# Nanobody substitutions at a helical site on ribosomal protein bS20

The helical face of bacterial small ribosomal subunit protein bS20 poses a mixed chemical problem. Lysines and arginines lie among small polar residues and short stretches of hydrophobic surface, so a binder has to cover the nonpolar parts while leaving charged and polar groups either paired or in water. Because the helix backbone is largely occupied with its own hydrogen bonds, recognition depends mostly on side chains.

Target sequence: MANHPSALKRERQAKKRRQRNRGILSAVRTAVKRVQAALSEKNQDQAKTALKDATSSLDGAASKGVIPKARASRKISRLAARVNKFLSSKASPSA

Starting nanobody (VHH): QVQLVESGGALVQPGGSLRLSCAASGFTSSIVYWRWYRQAPGKEREWVAGIIVGVDFTSYEDSVEGRFTISRDDARNTVYLQMNSLKPEDTAVYYCTKLFFTETPEIIGEYWGQGTQVTVSS

The two are predicted to dock like this:
């Protein structure tokens, strides 16, 4: 049995917080991977939908304090730039 | 260069309504993510609502859902925030932001206006 009840409680609560943050970060990584997959498969509709989902996941994580707001905004901008470049290359390919 | 101008902030009674506008000048893009934030005195900026142009995705922070409605006018490059059933807790400077999805997003990826003051007080 536990020799340090208050230490075990603190450890248990820290583990729950870490697990919650891991779940949120995992959802963000999954959403970002879907953008990459849509770009690799050259699927325009999937790329737009994946960008929408990734944007929501990043802003949601920022609102919960899991990632900084500035980092979320920069990641959204970079993903959007890649999707926009892909969409522009389908309509007017460059090099 | 992109400029954002918020307008419509005023002093209103509790239970009142306001409509905020955010007009952007400069170039446009095929995918745009507009957001409204607010900042009460002594507090951090908080996300309020967002809309992605082209896919009609909207979302709201829990405390404003059902009272606030975000909408857009693509022809005028403008978004609106209709605020109903206003409460003293809604008192804040309201900011809009616009994320441009262009080939060089790091330089012009996110723009903020100067804000418009909303005060809900009897």
């Amino acid at each position: 049995m536990a020799n340090h009840p208050s230490a075990l409680k603190r450890e248990r609560q820290a583990k729950k917080r870490r697990q919650r943050n891991r779940g949120i970060l995992s959802a963000v990584r999954t959403a970002v991977k879907r953008v990459q997959a849509a770009l690799s498969e050259k699927n325009q509709d999937q790329a737009k939908t994946a960008l929408k989902d990734a944007t929501s996941s990043l802003d949601g994580a920022a609102s919960k304090g899991v990632i900084p707001k500035a980092r979320a905004s920069r990641k959204i901008s970079r993903l959007a730039a890649r999707v926009n470049k892909f969409l522009s290359s389908k309509a007017s390919p460059s090099a | 260069q992109v400029q954002l101008v918020e307008s419509g902030g005023a002093l209103v009674q509790p239970g009142g309504s306001l409509r905020l506008s955010c007009a952007a000048s400069g170039f446009t893009s095929s995918i745009v993510y507009w957001r409204w934030y607010r900042q009460a005195p002594g507090k951090e900026r908080e996300w309020v609502a967002g809309i992605i142009v082209g896919v009609d995705f909207t979302s709201y922070e829990d405390s404003v859902e059902g009272r606030f409605t975000i909408s857009r006018d693509d022809a005028r490059n403008t978004v609106y925030l209709q605020m109903n059933s206003l409460k003293p807790e809604d008192t804040a400077v309201y900011y809009c932001t616009k994320l441009f999805f262009t080939e060089t997003p790091e330089i012009i990826g996110e723009y903020w206006g100067q804000g418009t003051q909303v005060t809900v007080s009897s």

Every complex described here is a computed model, and every binding outcome is a prediction drawn from such models rather than a measurement. Residues are numbered sequentially along each chain, not by an antibody scheme. Each mutant is made from, and compared with, the parent sequence, meaning the best design up to that point.

## Side chains in CDR2 and CDR1

The prediction for G54N, in CDR2, places it about level with the parent sequence. The starting nanobody has no reliable modeled position on the target, so there are no old contacts to compare. In the mutant, N54 only grazes target N84, and the added amide brings no evident advantage. The substitution is not kept.

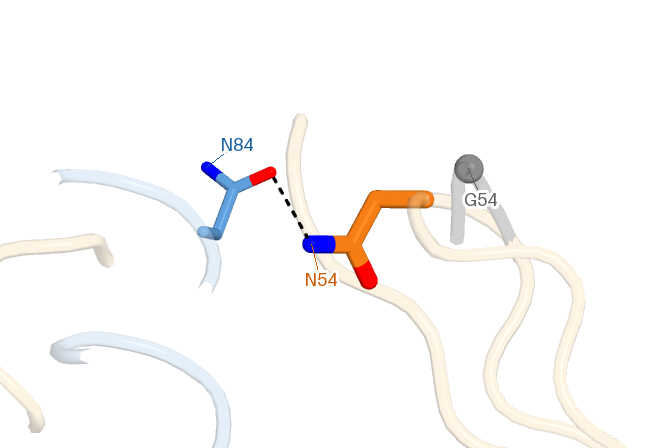
G54N beside target N84, with the old binder laid onto the new pose, the old side chain in gray, the new one in orange and target residues in blue. Dashes in these pictures mark polar contacts in a single prediction; the text counts only contacts that most of the models share.

R35Y, in CDR1, is predicted to make a worse binder. It exchanges a flexible, positively charged side chain for a neutral aromatic one. Neither parent nor mutant can be placed on the target with confidence, so contacts do not explain the difference.

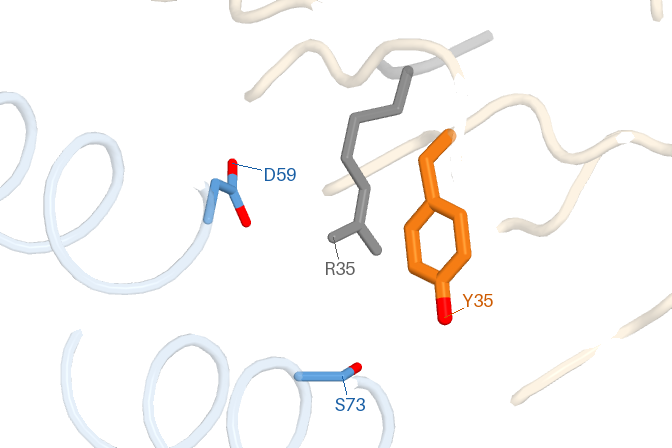
R35Y with target D59 and S73.

The binder bearing R35N is expected to hold the target less well than the parent sequence. Asparagine can still form hydrogen bonds, but it lacks the reach and charge of arginine. Again there is no dependable complex to show whether either property is responsible.

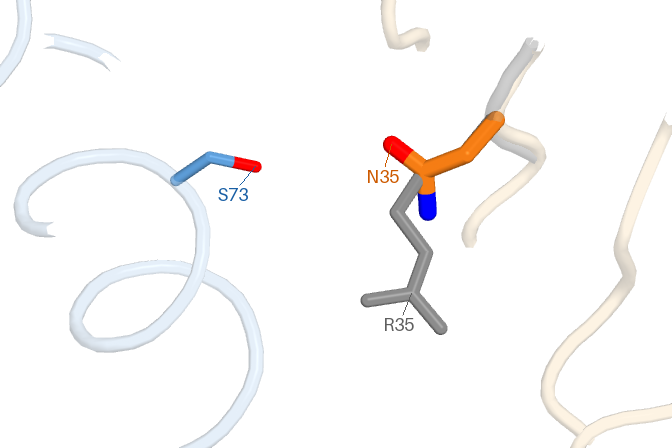
R35N near target S73, with the old binder superposed on the new pose.

If R35S is made, the parent sequence remains the better predicted binder. Serine leaves only a short hydroxyl side chain, and the binding geometry stays uncertain. Since a large aromatic and two smaller polar residues all fall short, size alone seems unlikely to account for the preference for R35.

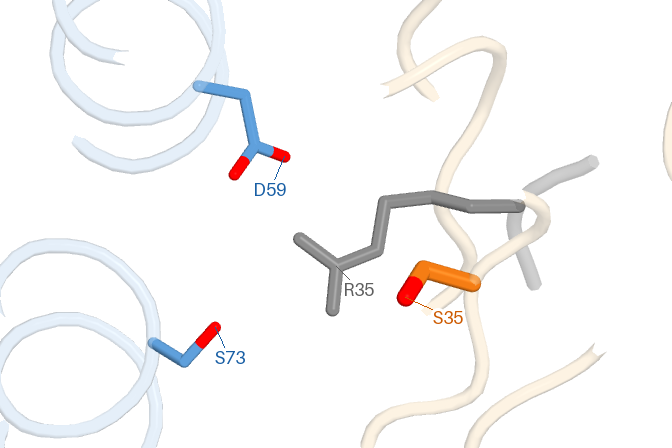
R35S with target D59 and S73.

## CDR3 and the contacts along the target helices

Modeling G109K, in CDR3, places it above the parent sequence. The nanobody now has a defined position on the target, yet K109 makes no consistent contact there. The benefit may be indirect, perhaps because replacing a flexible glycine narrows the shapes open to the loop, but the contacts do not establish this. G109K is carried forward.

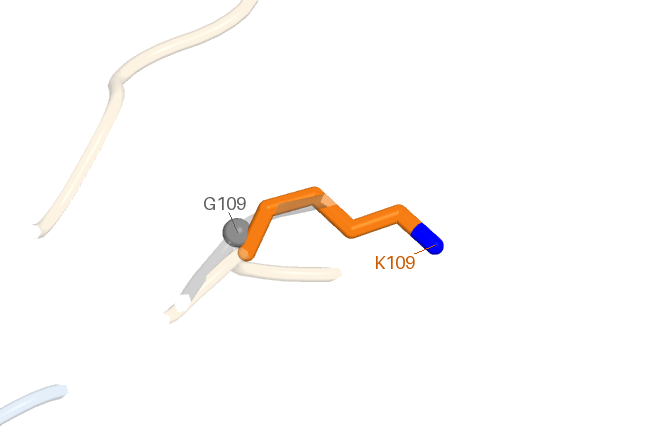
G109K, with the old binder laid onto the new pose and no target residue close enough to draw.

R35G is predicted to give a far worse binder. In the new parent, R35 forms a salt bridge with target D59 and a hydrogen bond to target S73. Glycine removes the side chain that makes both, and the mutant has no reliable pose. An arginine that links two separate parts of the target is a plausible explanation for the earlier losses with tyrosine, asparagine and serine as well.

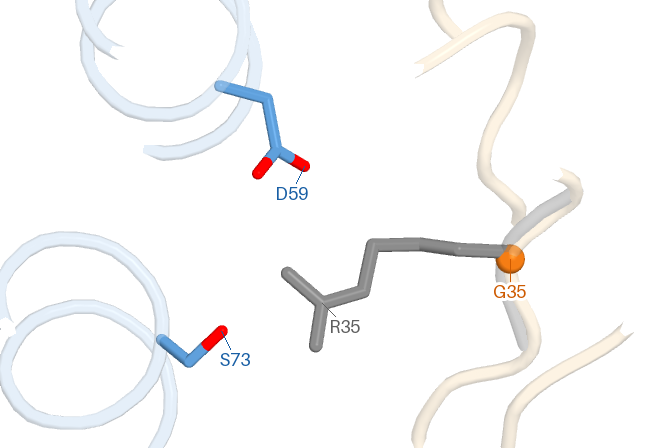
R35G laid onto the earlier design's pose, with target D59 and S73.

The binder bearing I52R, in CDR2, is expected to bind far less well than the parent sequence. I52 rests against target L51 and T55, whereas the arginine mutant cannot be placed confidently. The likely difficulty is that a long, charged side chain takes the place of a compact hydrophobic one, on a patch with no opposite charge to offset the cost of burying it.

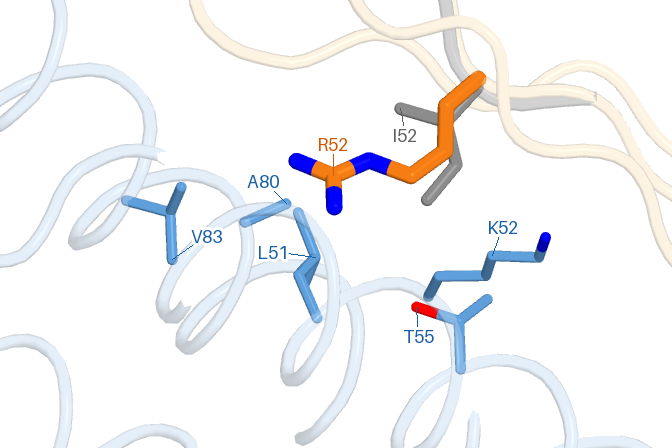
I52R laid onto the earlier design's pose, among target L51, K52, T55, A80 and V83.

If P105L is introduced into CDR3, the parent sequence is by far the better predicted binder. P105 makes only glancing contact with target R78, but with leucine the complex is no longer well defined. So slight a contact does not readily explain so large a loss. Leucine may crowd the interface or alter the path of the loop.

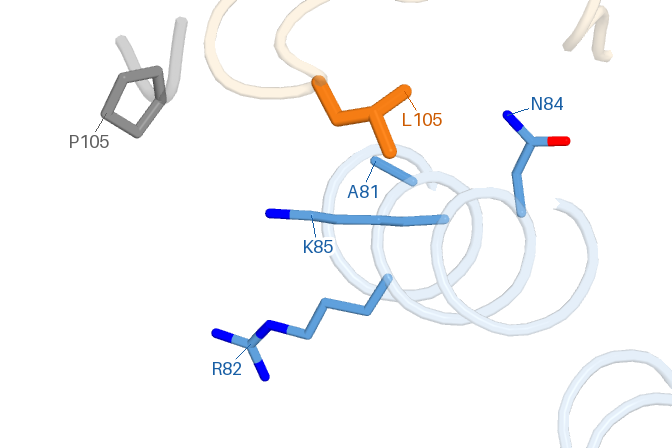
P105L laid onto the earlier design's pose, with target A81, R82, N84 and K85.

The prediction for P105G places it far above the parent sequence. The marginal contact with target R78 gives way to a hydrogen bond between the G105 backbone and target S77. Glycine has the backbone NH that proline lacks, adopts more conformations and takes up little room. Leucine also has that NH, so small size or flexibility is probably what distinguishes glycine here.

The pose shifts too, and the gain may extend beyond one bond. Binder W47 now packs against target S56 and binder V55 against target N84, while binder R35 comes close to the like charge of target K69. Binder I52, V55 and F57 lose their packing with target T55, K48 and S56, respectively. P105G joins G109K in the parent sequence.

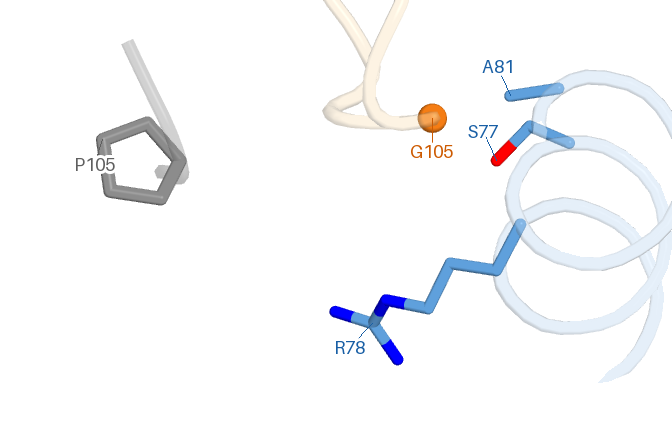
P105G with target S77, R78 and A81, the old binder laid onto the new pose.

R35N, made in this new background, is predicted to be a far worse binder. R35 still pairs with target D59 and hydrogen bonds to target S73, and the asparagine mutant has no trustworthy pose. Removing the positive charge should relieve any repulsion from target K69, but the favorable interactions of arginine appear to be worth much more.

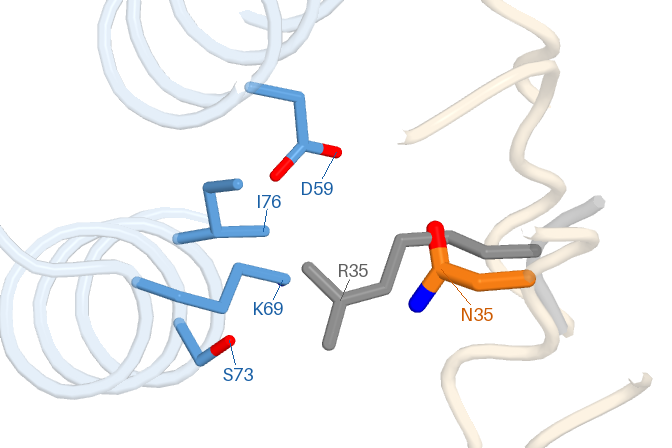
R35N with target D59, K69, S73 and I76.

## The rim and center of the interface

Modeling G54N+F57V, both in CDR2, places the pair far above the parent sequence. Position 54 only brushes target N84, whether as glycine or asparagine. F57 packs against target K48 and L51, and V57 keeps both and adds target K52. Nearby, binder I52 gains packing with target L51, and binder V55 gains a backbone hydrogen bond to target K48 and packing with target V83.

A compact valine may let the loop settle closer to the leucine and the nonpolar stems of the two lysines. G54N alone is about neutral in the starting background, but F57V is never tested alone, so the gain belongs to the pair. Both substitutions are carried forward.

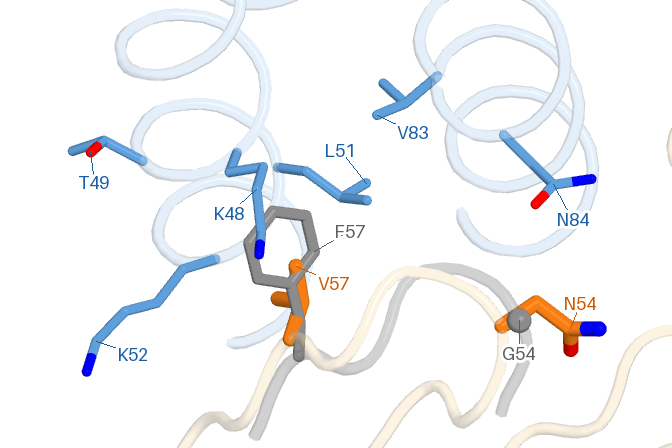
G54N+F57V with target K48, T49, L51, K52, V83 and N84.

E103P, in CDR3, is predicted to be a roughly neutral change. Glutamate and proline each just skim target A81. Losing a negative charge and restricting the backbone make little difference, which suggests that the interface asks little of this side chain. The parent keeps E103.

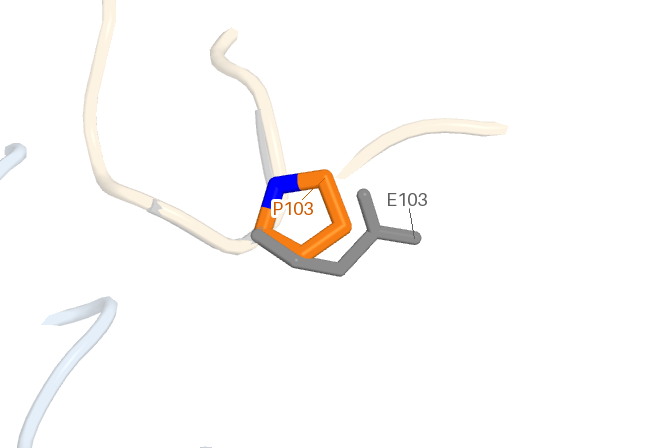
E103P, with no target residue close enough to draw.

The binder bearing I31L, in CDR1, is expected to hold the target about as well as the parent sequence. I31 packs against target A81 and N84, while its isomer leucine retains only a light touch on the latter. Meanwhile, binder N54 gains a hydrogen bond and packing with target N84. The loss and gain may offset each other, and I31 stays.

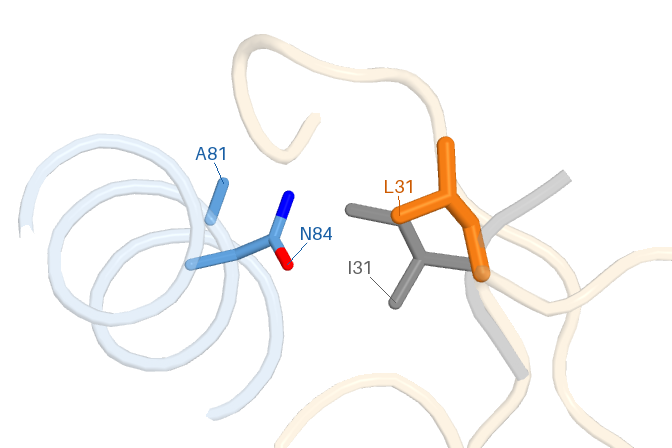
I31L with target A81 and N84.

If Y33N+R35E is made in CDR1, the parent sequence remains much the better predicted binder. Y33 lies against target T55 and I76 and hydrogen bonds to target D59, the same aspartate that pairs with binder R35. The double mutant has no dependable pose. Asparagine gives up the aromatic surface, and glutamate would face the aspartate with a like charge, a cost that nearby target K69 apparently does not repay. The share due to Y33N is unknown, since replacing R35 alone can already cause a large predicted loss.

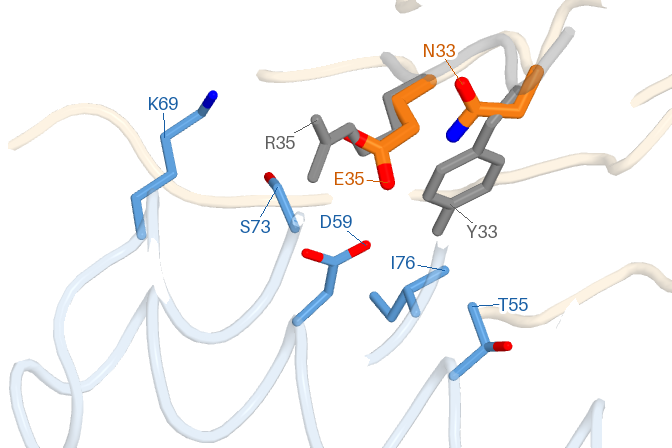
Y33N+R35E laid onto the earlier design's pose, with target T55, D59, K69, S73 and I76.

The prediction for T104S, in CDR3, puts it about level with the parent sequence. Both residues make only marginal contact with target A81. Serine keeps the hydroxyl and drops a methyl group that seems to contribute little, and the substitution is not adopted.

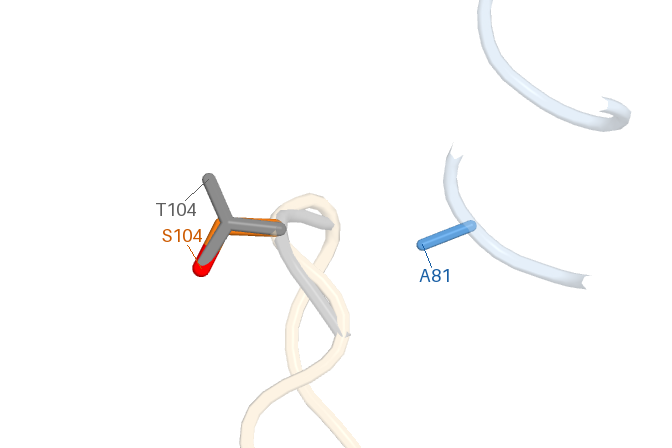
T104S with target A81.

## CDR2 against target K48, L51 and K52

V57I is predicted to leave binding about the same. Isoleucine packs against target K48, L51 and K52 just as valine does, although binder V55 loses its backbone hydrogen bond to target K48. The patch appears to accept either branched aliphatic side chain, with no net benefit from the extra carbon. V57 is retained.

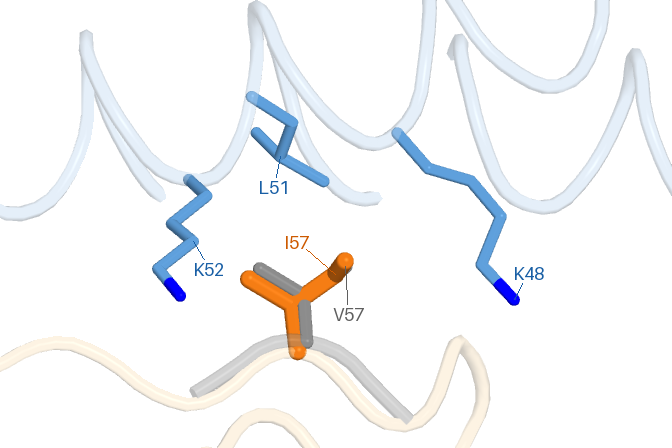
V57I with target K48, L51 and K52.

The binder bearing V57W+F101K is expected to bind far less well than the parent sequence. In the parent, V57 covers target K48, L51 and K52, and F101 in CDR3 lies against target S77 and A80. The mutant cannot be positioned reliably. Tryptophan may be too bulky for the first patch, while lysine replaces a flat hydrophobic ring with a positive charge facing an already basic protein. Either substitution, or both, could be responsible.

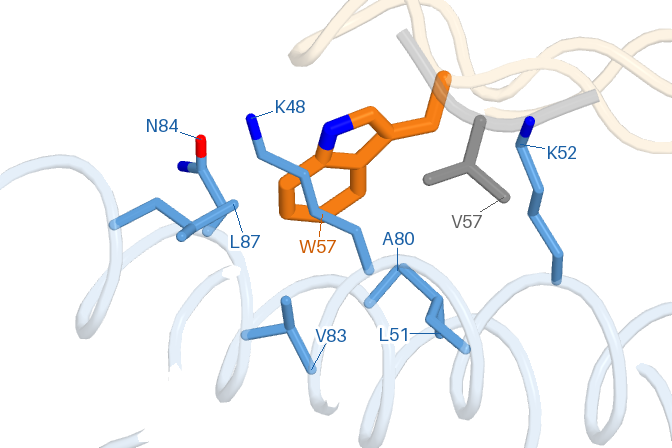
V57W with target K48, L51, K52, A80, V83, N84 and L87.

If V57Y+T58A is introduced into CDR2, the parent sequence stays the better predicted binder. Y57 packs against target K52 alone, giving up the contacts that valine makes with target K48 and L51. Position 58 only grazes target K52 before and after. Binder V55 picks up packing with target L51 but loses its backbone hydrogen bond to target K48. These changes suggest that an aromatic ring fits less well at position 57, although an effect of T58A cannot be excluded.

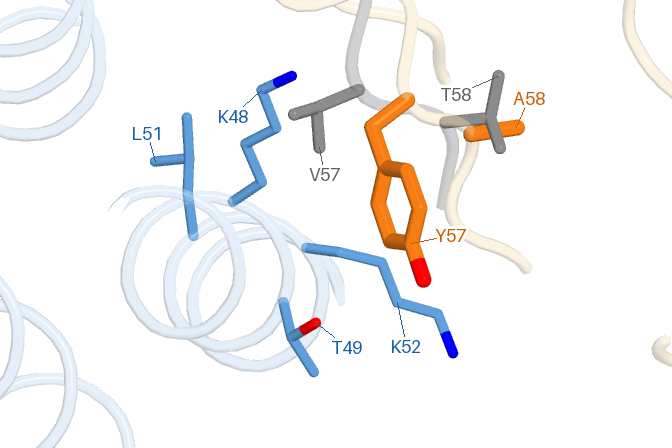
V57Y+T58A with target K48, T49, L51 and K52.

## The interface as a whole

The best design of the series carries G54N+F57V+P105G+G109K. It is predicted to bind far better than the starting nanobody, and its interface is modeled with confidence.

Final sequence: QVQLVESGGALVQPGGSLRLSCAASGFTSSIVYWRWYRQAPGKEREWVAGIIVNVDVTSYEDSVEGRFTISRDDARNTVYLQMNSLKPEDTAVYYCTKLFFTETGEIIKEYWGQGTQVTVSS

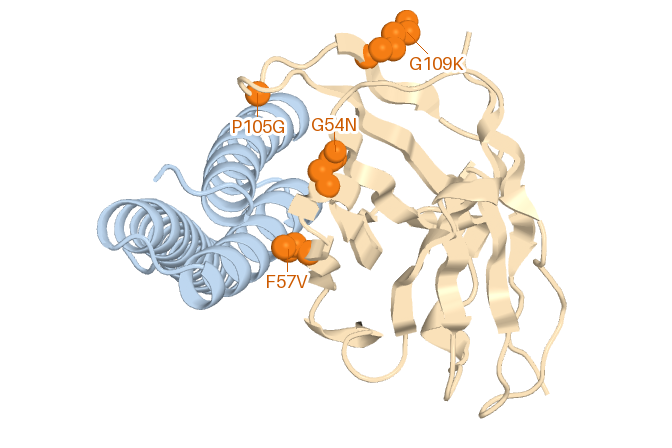
The whole final complex, with the target in pale blue, the binder in pale orange and the side chains that differ from the start as orange spheres.

At the polar center of the site, the predictions favor arginine at binder position 35, where it reaches target D59 and S73. Binder Y33 adds a hydrogen bond to the same aspartate and covers target T55 and I76. In CDR2 they favor compact hydrophobic residues: isoleucine at 52 against target L51 and A80, and valine or isoleucine at 57 against target K48, L51 and K52. In CDR3 they favor glycine at 105, whose backbone bonds to target S77, and lysine over glycine at 109, apparently for an indirect reason.

Several other contacts support the modeled interface without being tested individually. Binder V55 packs against target V83, N84 and L87, binder F101 against target S77 and A80, and binder I107 against target S73 and R74. Binder W47 and S59 cover the region around target S56, while binder Y37, W112 and E110 meet target K69 with two aromatic rings and a salt bridge. Binder positions 31, 54, 103 and 104 each tolerate the one alternative tried.

The predictions argue against replacing binder R35, putting arginine into the hydrophobic contact at 52, or placing a bulky residue such as leucine at 105. With less certainty, because the evidence comes from paired substitutions, they also disfavor aromatic rings at 57 and the loss of the aromatic side chains at 33 and 101.